Biochemist: The target is a bacterial integron cassette protein: MKSEQLGKDTSVRVLGVNPLGLWLLADNEEHFLSFEEFPWFQSAPVKAVFNVEKQGRSGFCWPDLDVDLTLDGIKNPDKYPLKAKH

The starting design is a 70-residue minibinder: SNYTHLLSKEEIRDVKRFLRIMVGNPGVTDDDIKKVMIKWAFEIAKKKGVKAILIDLALLALFQKVKREQ

Where do they meet?

Structural biologist: The binder's second and third helices lie against target strands carrying Leu15, Trp23, Glu30, His31 and Phe32, and reach the target's loop residues Leu20 and Glu36. All structures and binding effects here are computed predictions, not measurements.

Biochemist: Is Lys51Ser in the binder harmful or helpful?

Structural biologist: Helpful, the prediction says, and it carries forward. In the loop between those helices, lysine rests against the target's Glu30, whereas serine hydrogen-bonds to it. A short polar side chain may hold that contact more precisely than a long, flexible one.

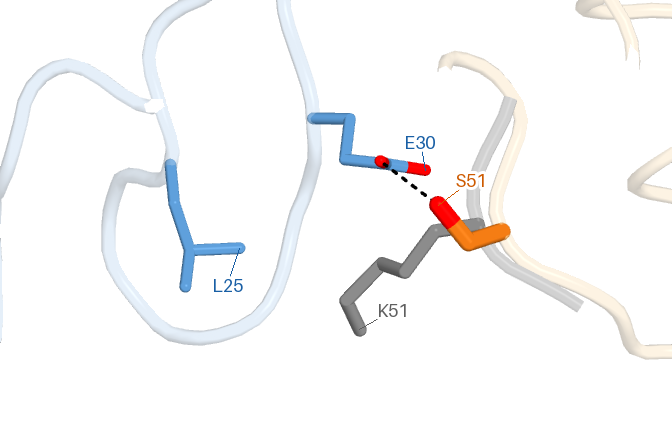
Lys51Ser beside target Leu25 and Glu30, with the old side chain gray, the new one orange and target residues blue. These views use one predicted model apiece and draw its polar contacts as dashes; some don't hold up in repeat predictions, and the text doesn't count them.

Biochemist: Does Ala52Tyr undermine what the best design so far does well?

Structural biologist: Yes, predicted binding falls sharply. Alanine, on the third helix, touches target Trp23 while its backbone hydrogen-bonds to Glu30. Tyrosine yields no reliable binding arrangement, perhaps because its ring cannot fit so close to the target.

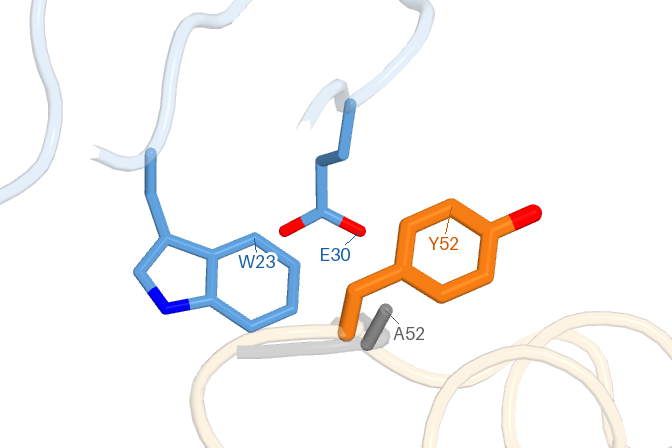
Ala52Tyr overlaid on the earlier design's pose, with target Trp23 and Glu30.

Biochemist: Would Phe42Glu hurt how this binder sticks?

Structural biologist: Yes, it's predicted to hurt badly. Phenylalanine reaches from the second helix across target Trp23, Glu30, His31 and Phe32. With glutamate, the binder's placement becomes uncertain. A negative charge probably suits neither the aromatic patch nor Glu30.

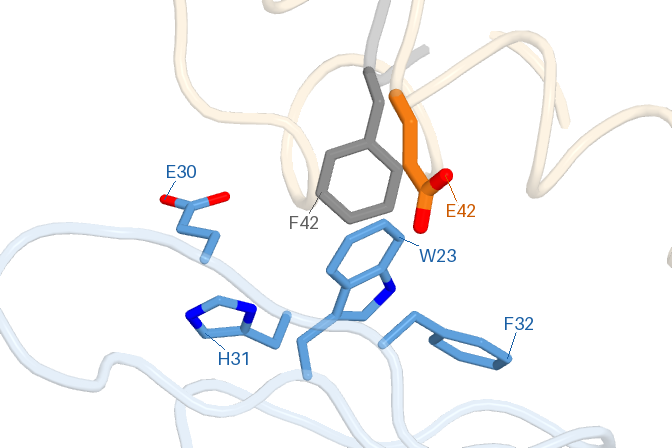
Phe42Glu with target Trp23, Glu30, His31 and Phe32.

Biochemist: True or false: Asp56Ile strengthens binding.

Structural biologist: False; modelled binding gets much weaker. Aspartate on the third helix lies against target Trp23, and isoleucine leaves no convincing complex. This spot may need a small polar group despite its aromatic neighbor.

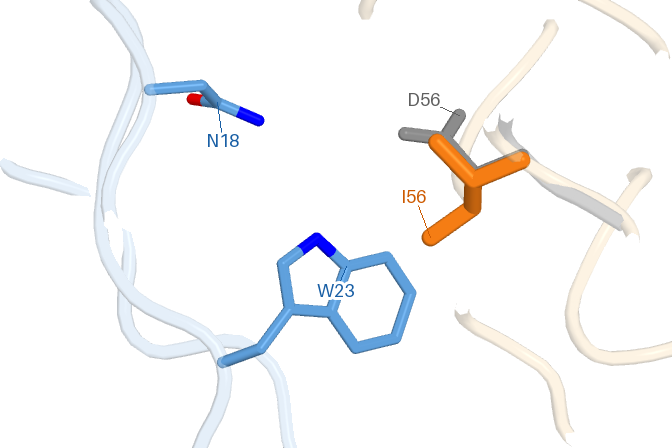
Asp56Ile overlaid on the earlier design's pose, with target Asn18 and Trp23.

Biochemist: For Ala52Pro, which way does binding move?

Structural biologist: Steeply downward in the prediction, with no dependable pose. Proline lacks an amide hydrogen, so it probably sacrifices alanine's backbone bond to target Glu30, and its ring may crowd Trp23.

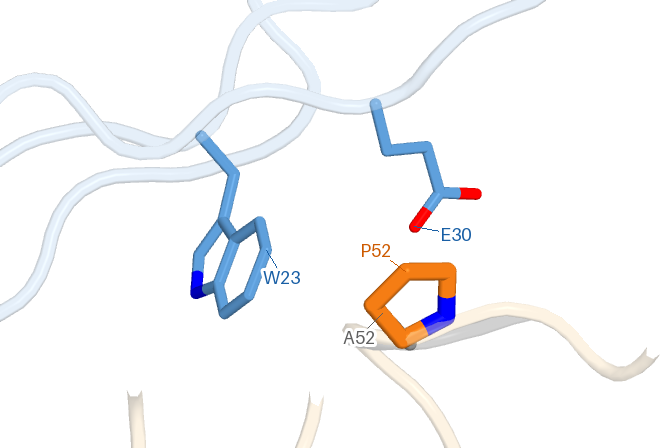
Ala52Pro with target Trp23 and Glu30.

Biochemist: Is Ala52Arg harmful or helpful?

Structural biologist: Very harmful, by prediction. Alanine's contacts with target Trp23 and Glu30 give way to an uncertain placement. Arginine could in principle pair with glutamate, but lack of room seems to matter more.

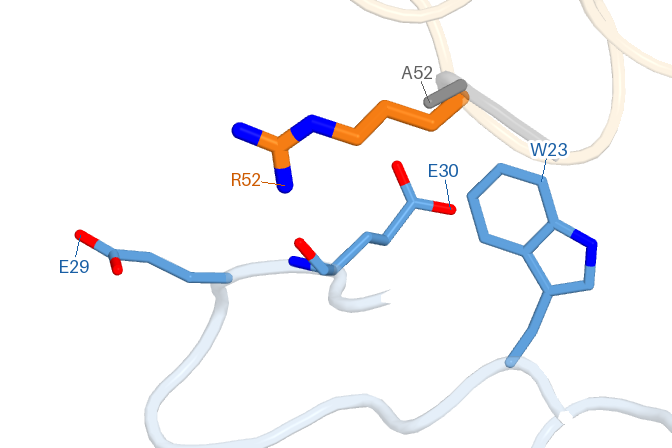
Ala52Arg overlaid on the earlier design's pose, with target Trp23, Glu29 and Glu30.

Biochemist: Does Asp56Arg undermine the best design so far?

Structural biologist: Yes, it is expected to bind far worse. Aspartate fits beside target Trp23, while arginine gives no trustworthy pose. Polarity alone appears insufficient, and either the extra length or the reversed charge could be responsible.

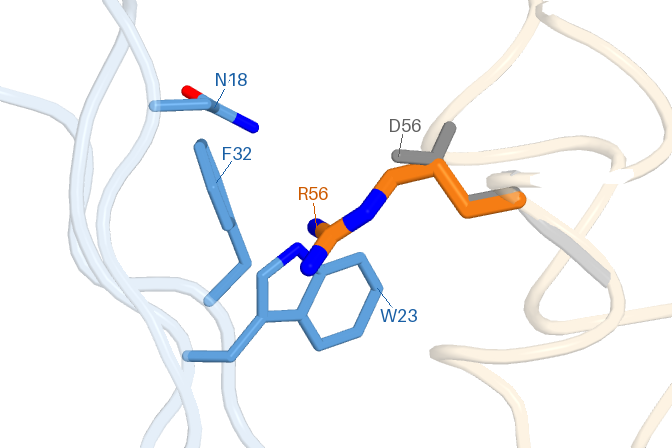
Asp56Arg overlaid on the earlier design's pose, with target Asn18, Trp23 and Phe32.

Biochemist: Would Ile53Tyr hurt the binder's hold?

Structural biologist: No, it's predicted to help greatly, and it joins Lys51Ser in the best design so far. On the third helix, tyrosine keeps isoleucine's contacts with target Leu15 and Trp23 and its backbone bond to Glu30. It also reaches Gly16 and hydrogen-bonds to Leu15's backbone, while binder Asp56 gains a hydrogen bond to target Trp23. A longer, polar-tipped side chain without isoleucine's branch near the backbone may seat this helix better.

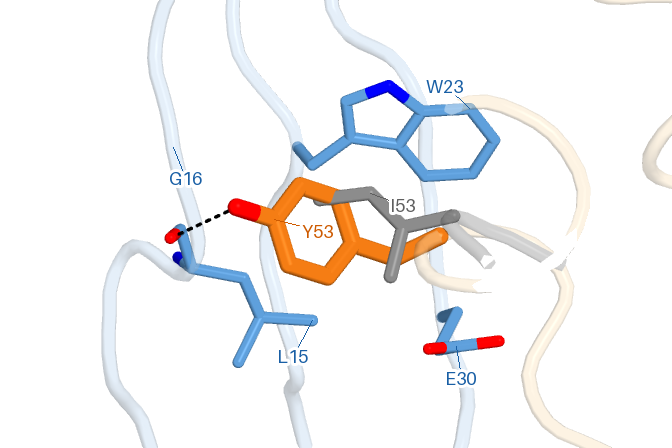
Ile53Tyr with target Leu15, Gly16, Trp23 and Glu30.

Biochemist: True or false: Lys35Tyr strengthens binding.

Structural biologist: False; computed binding is essentially unchanged, so lysine stays. This second-helix position trades a salt bridge with target Glu36 for packing against Leu20. The two may be of similar value, or neither may matter much.

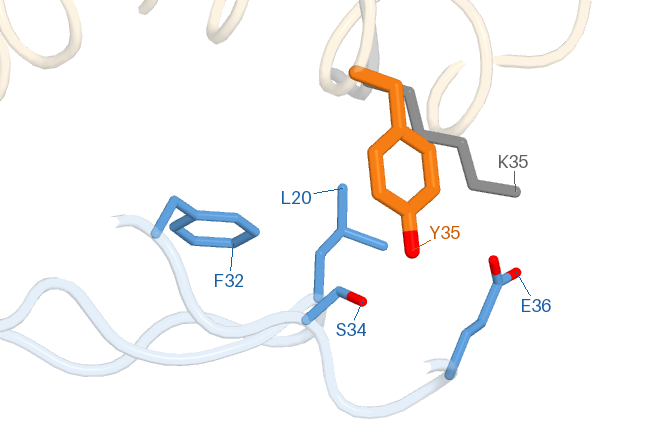
Lys35Tyr with target Leu20, Phe32, Ser34 and Glu36.

Biochemist: Which direction does binding take with Lys35Arg?

Structural biologist: No real shift is predicted, and lysine again stays. Arginine preserves the positive charge and the salt bridge to target Glu36, so it appears to do the same job.

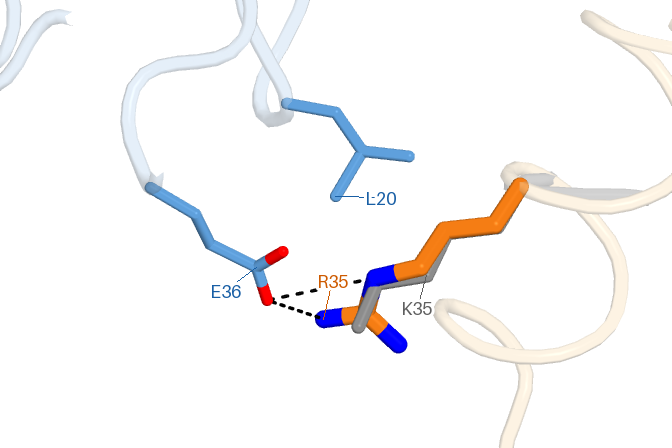
Lys35Arg with target Leu20 and Glu36.

Biochemist: Is Phe42Ile harmful or helpful?

Structural biologist: Harmful, as modelled. Isoleucine still touches target Trp23 but loses Glu30, His31 and Phe32, and a new contact between binder Ile38 and target Leu20 doesn't compensate. The position seems to need the ring's breadth as well as its hydrophobicity.

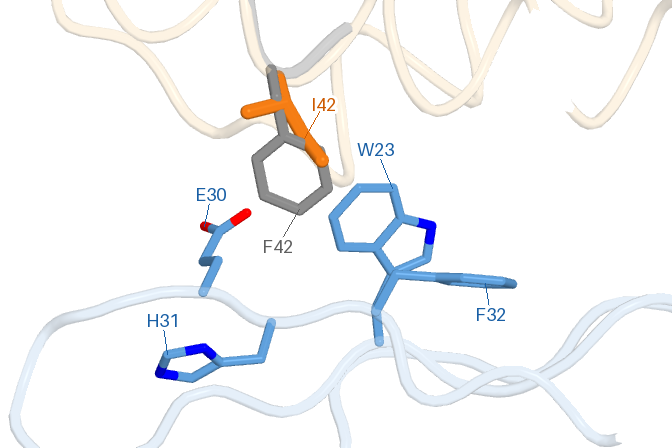
Phe42Ile with target Trp23, Glu30, His31 and Phe32.

Biochemist: Does Asp56Tyr undermine the existing fit?

Structural biologist: Yes, predicted binding weakens. Tyrosine lies against target Trp23 without aspartate's hydrogen bond, and binder Ala52 loses its own contact with that tryptophan. The bulky ring may nudge the helix away.

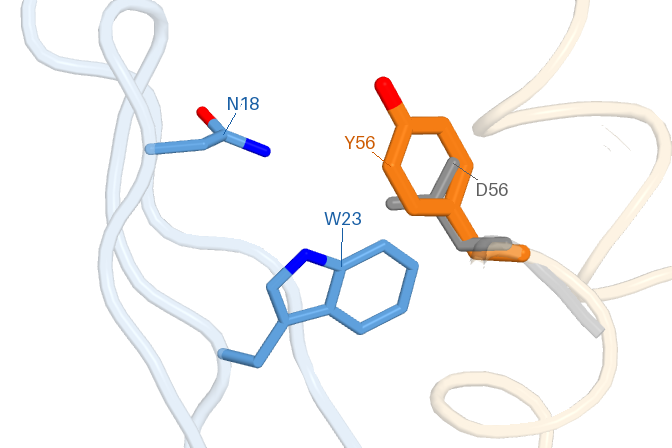
Asp56Tyr with target Asn18 and Trp23.

Biochemist: Would Asp56Met hurt how the binder sticks?

Structural biologist: Yes, a large loss is expected. Methionine touches target Trp23, but the hydrogen bond disappears. Binder Ala52 also leaves Trp23, and binder Tyr53 loses its bond to target Leu15's backbone. I infer that aspartate helps position this whole stretch of helix.

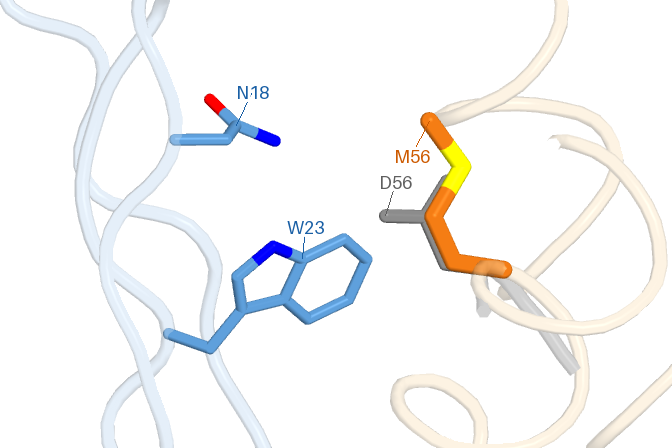
Asp56Met with target Asn18 and Trp23.

Biochemist: True or false: Lys34Ile strengthens binding.

Structural biologist: True, predicted binding improves, and the edit is kept. Lysine only grazes target Leu20 in the best design so far, whereas isoleucine nestles against Pro19 and Leu20. Along the same second helix, Lys35 and Ile38 gain contact with target Leu20, and Ala41 with target Trp23. A nonpolar side chain probably lets the helix settle against this hydrophobic loop.

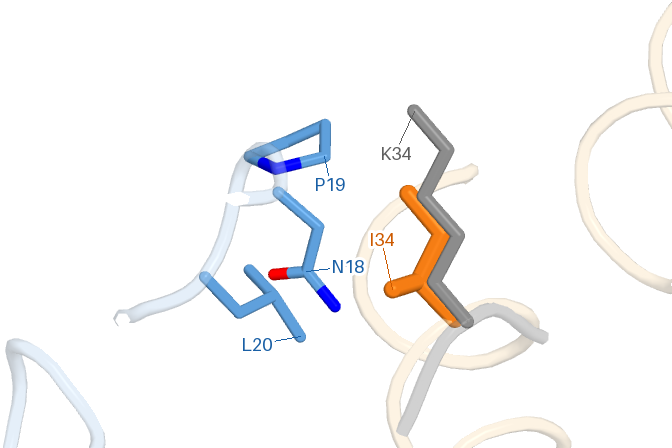
Lys34Ile with target Asn18, Pro19 and Leu20.

Biochemist: For Tyr53Gln, which way does binding go?

Structural biologist: Neither way appreciably, as computed, so tyrosine stays. Glutamine retains the packing against target Leu15 and Trp23 and the backbone bond to Glu30, but loses the Gly16 contact and the hydrogen bond to Leu15. Those extras seem dispensable here, so they don't fully explain tyrosine's earlier gain.

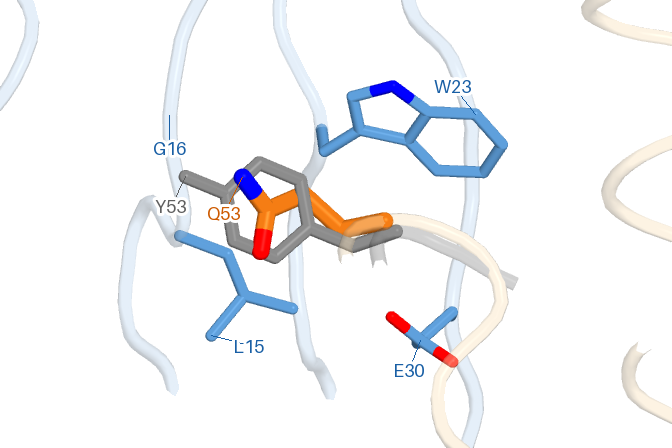
Tyr53Gln with target Leu15, Gly16, Trp23 and Glu30.

Biochemist: Is Ile38Ser harmful or helpful?

Structural biologist: Severely harmful, according to the prediction. Isoleucine on the second helix sits among target Leu20, Trp23 and Phe32, while serine merely brushes Asn18, Trp23 and Phe32. Being small and polar, it likely leaves a hydrophobic space unfilled.

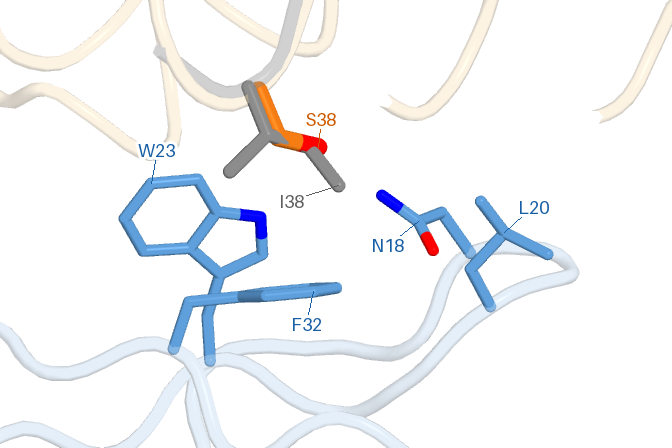
Ile38Ser with target Asn18, Leu20, Trp23 and Phe32.

Biochemist: Which design is best overall?

Structural biologist: Lys34Ile/Lys51Ser/Ile53Tyr, which has a confidently modelled interface and is predicted to bind far better than the start. Its sequence is: SNYTHLLSKEEIRDVKRFLRIMVGNPGVTDDDIIKVMIKWAFEIAKKKGVSAYLIDLALLALFQKVKREQ

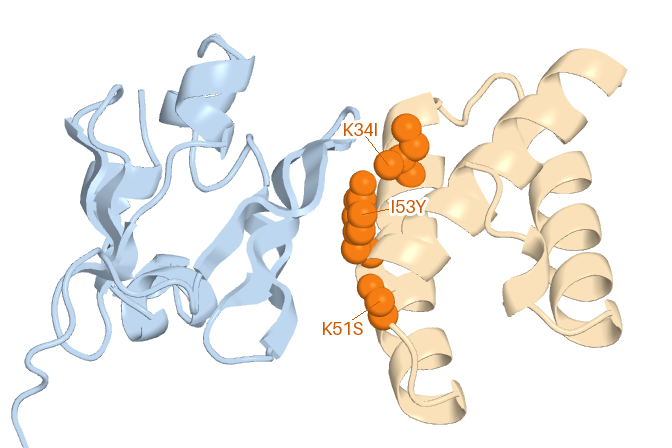
The final complex, with the target pale blue, the binder pale orange and side chains that differ from the start as orange spheres.

Biochemist: What does this target want from a binder?

Structural biologist: The predictions favor close packing around target Trp23 and Phe32, supplied by a substantial hydrophobic side chain at binder position 38, a broad aromatic at 42 and a small alanine at 52. At the edge, nonpolar Ile34 suits the target's Pro19 and Leu20.

They also favor well-placed polar groups. Binder Ser51 and the backbone at 52 and 53 hydrogen-bond to target Glu30, and in the final design binder Asp56 bonds to target Asn18 and Trp23. Position 53 does about equally well with tyrosine or glutamine, and 35 accepts lysine, arginine or tyrosine.

They argue against bulk or proline at 52, a small polar residue at 38, losing the ring at 42, and replacing Asp56 with anything hydrophobic, bulky or positively charged.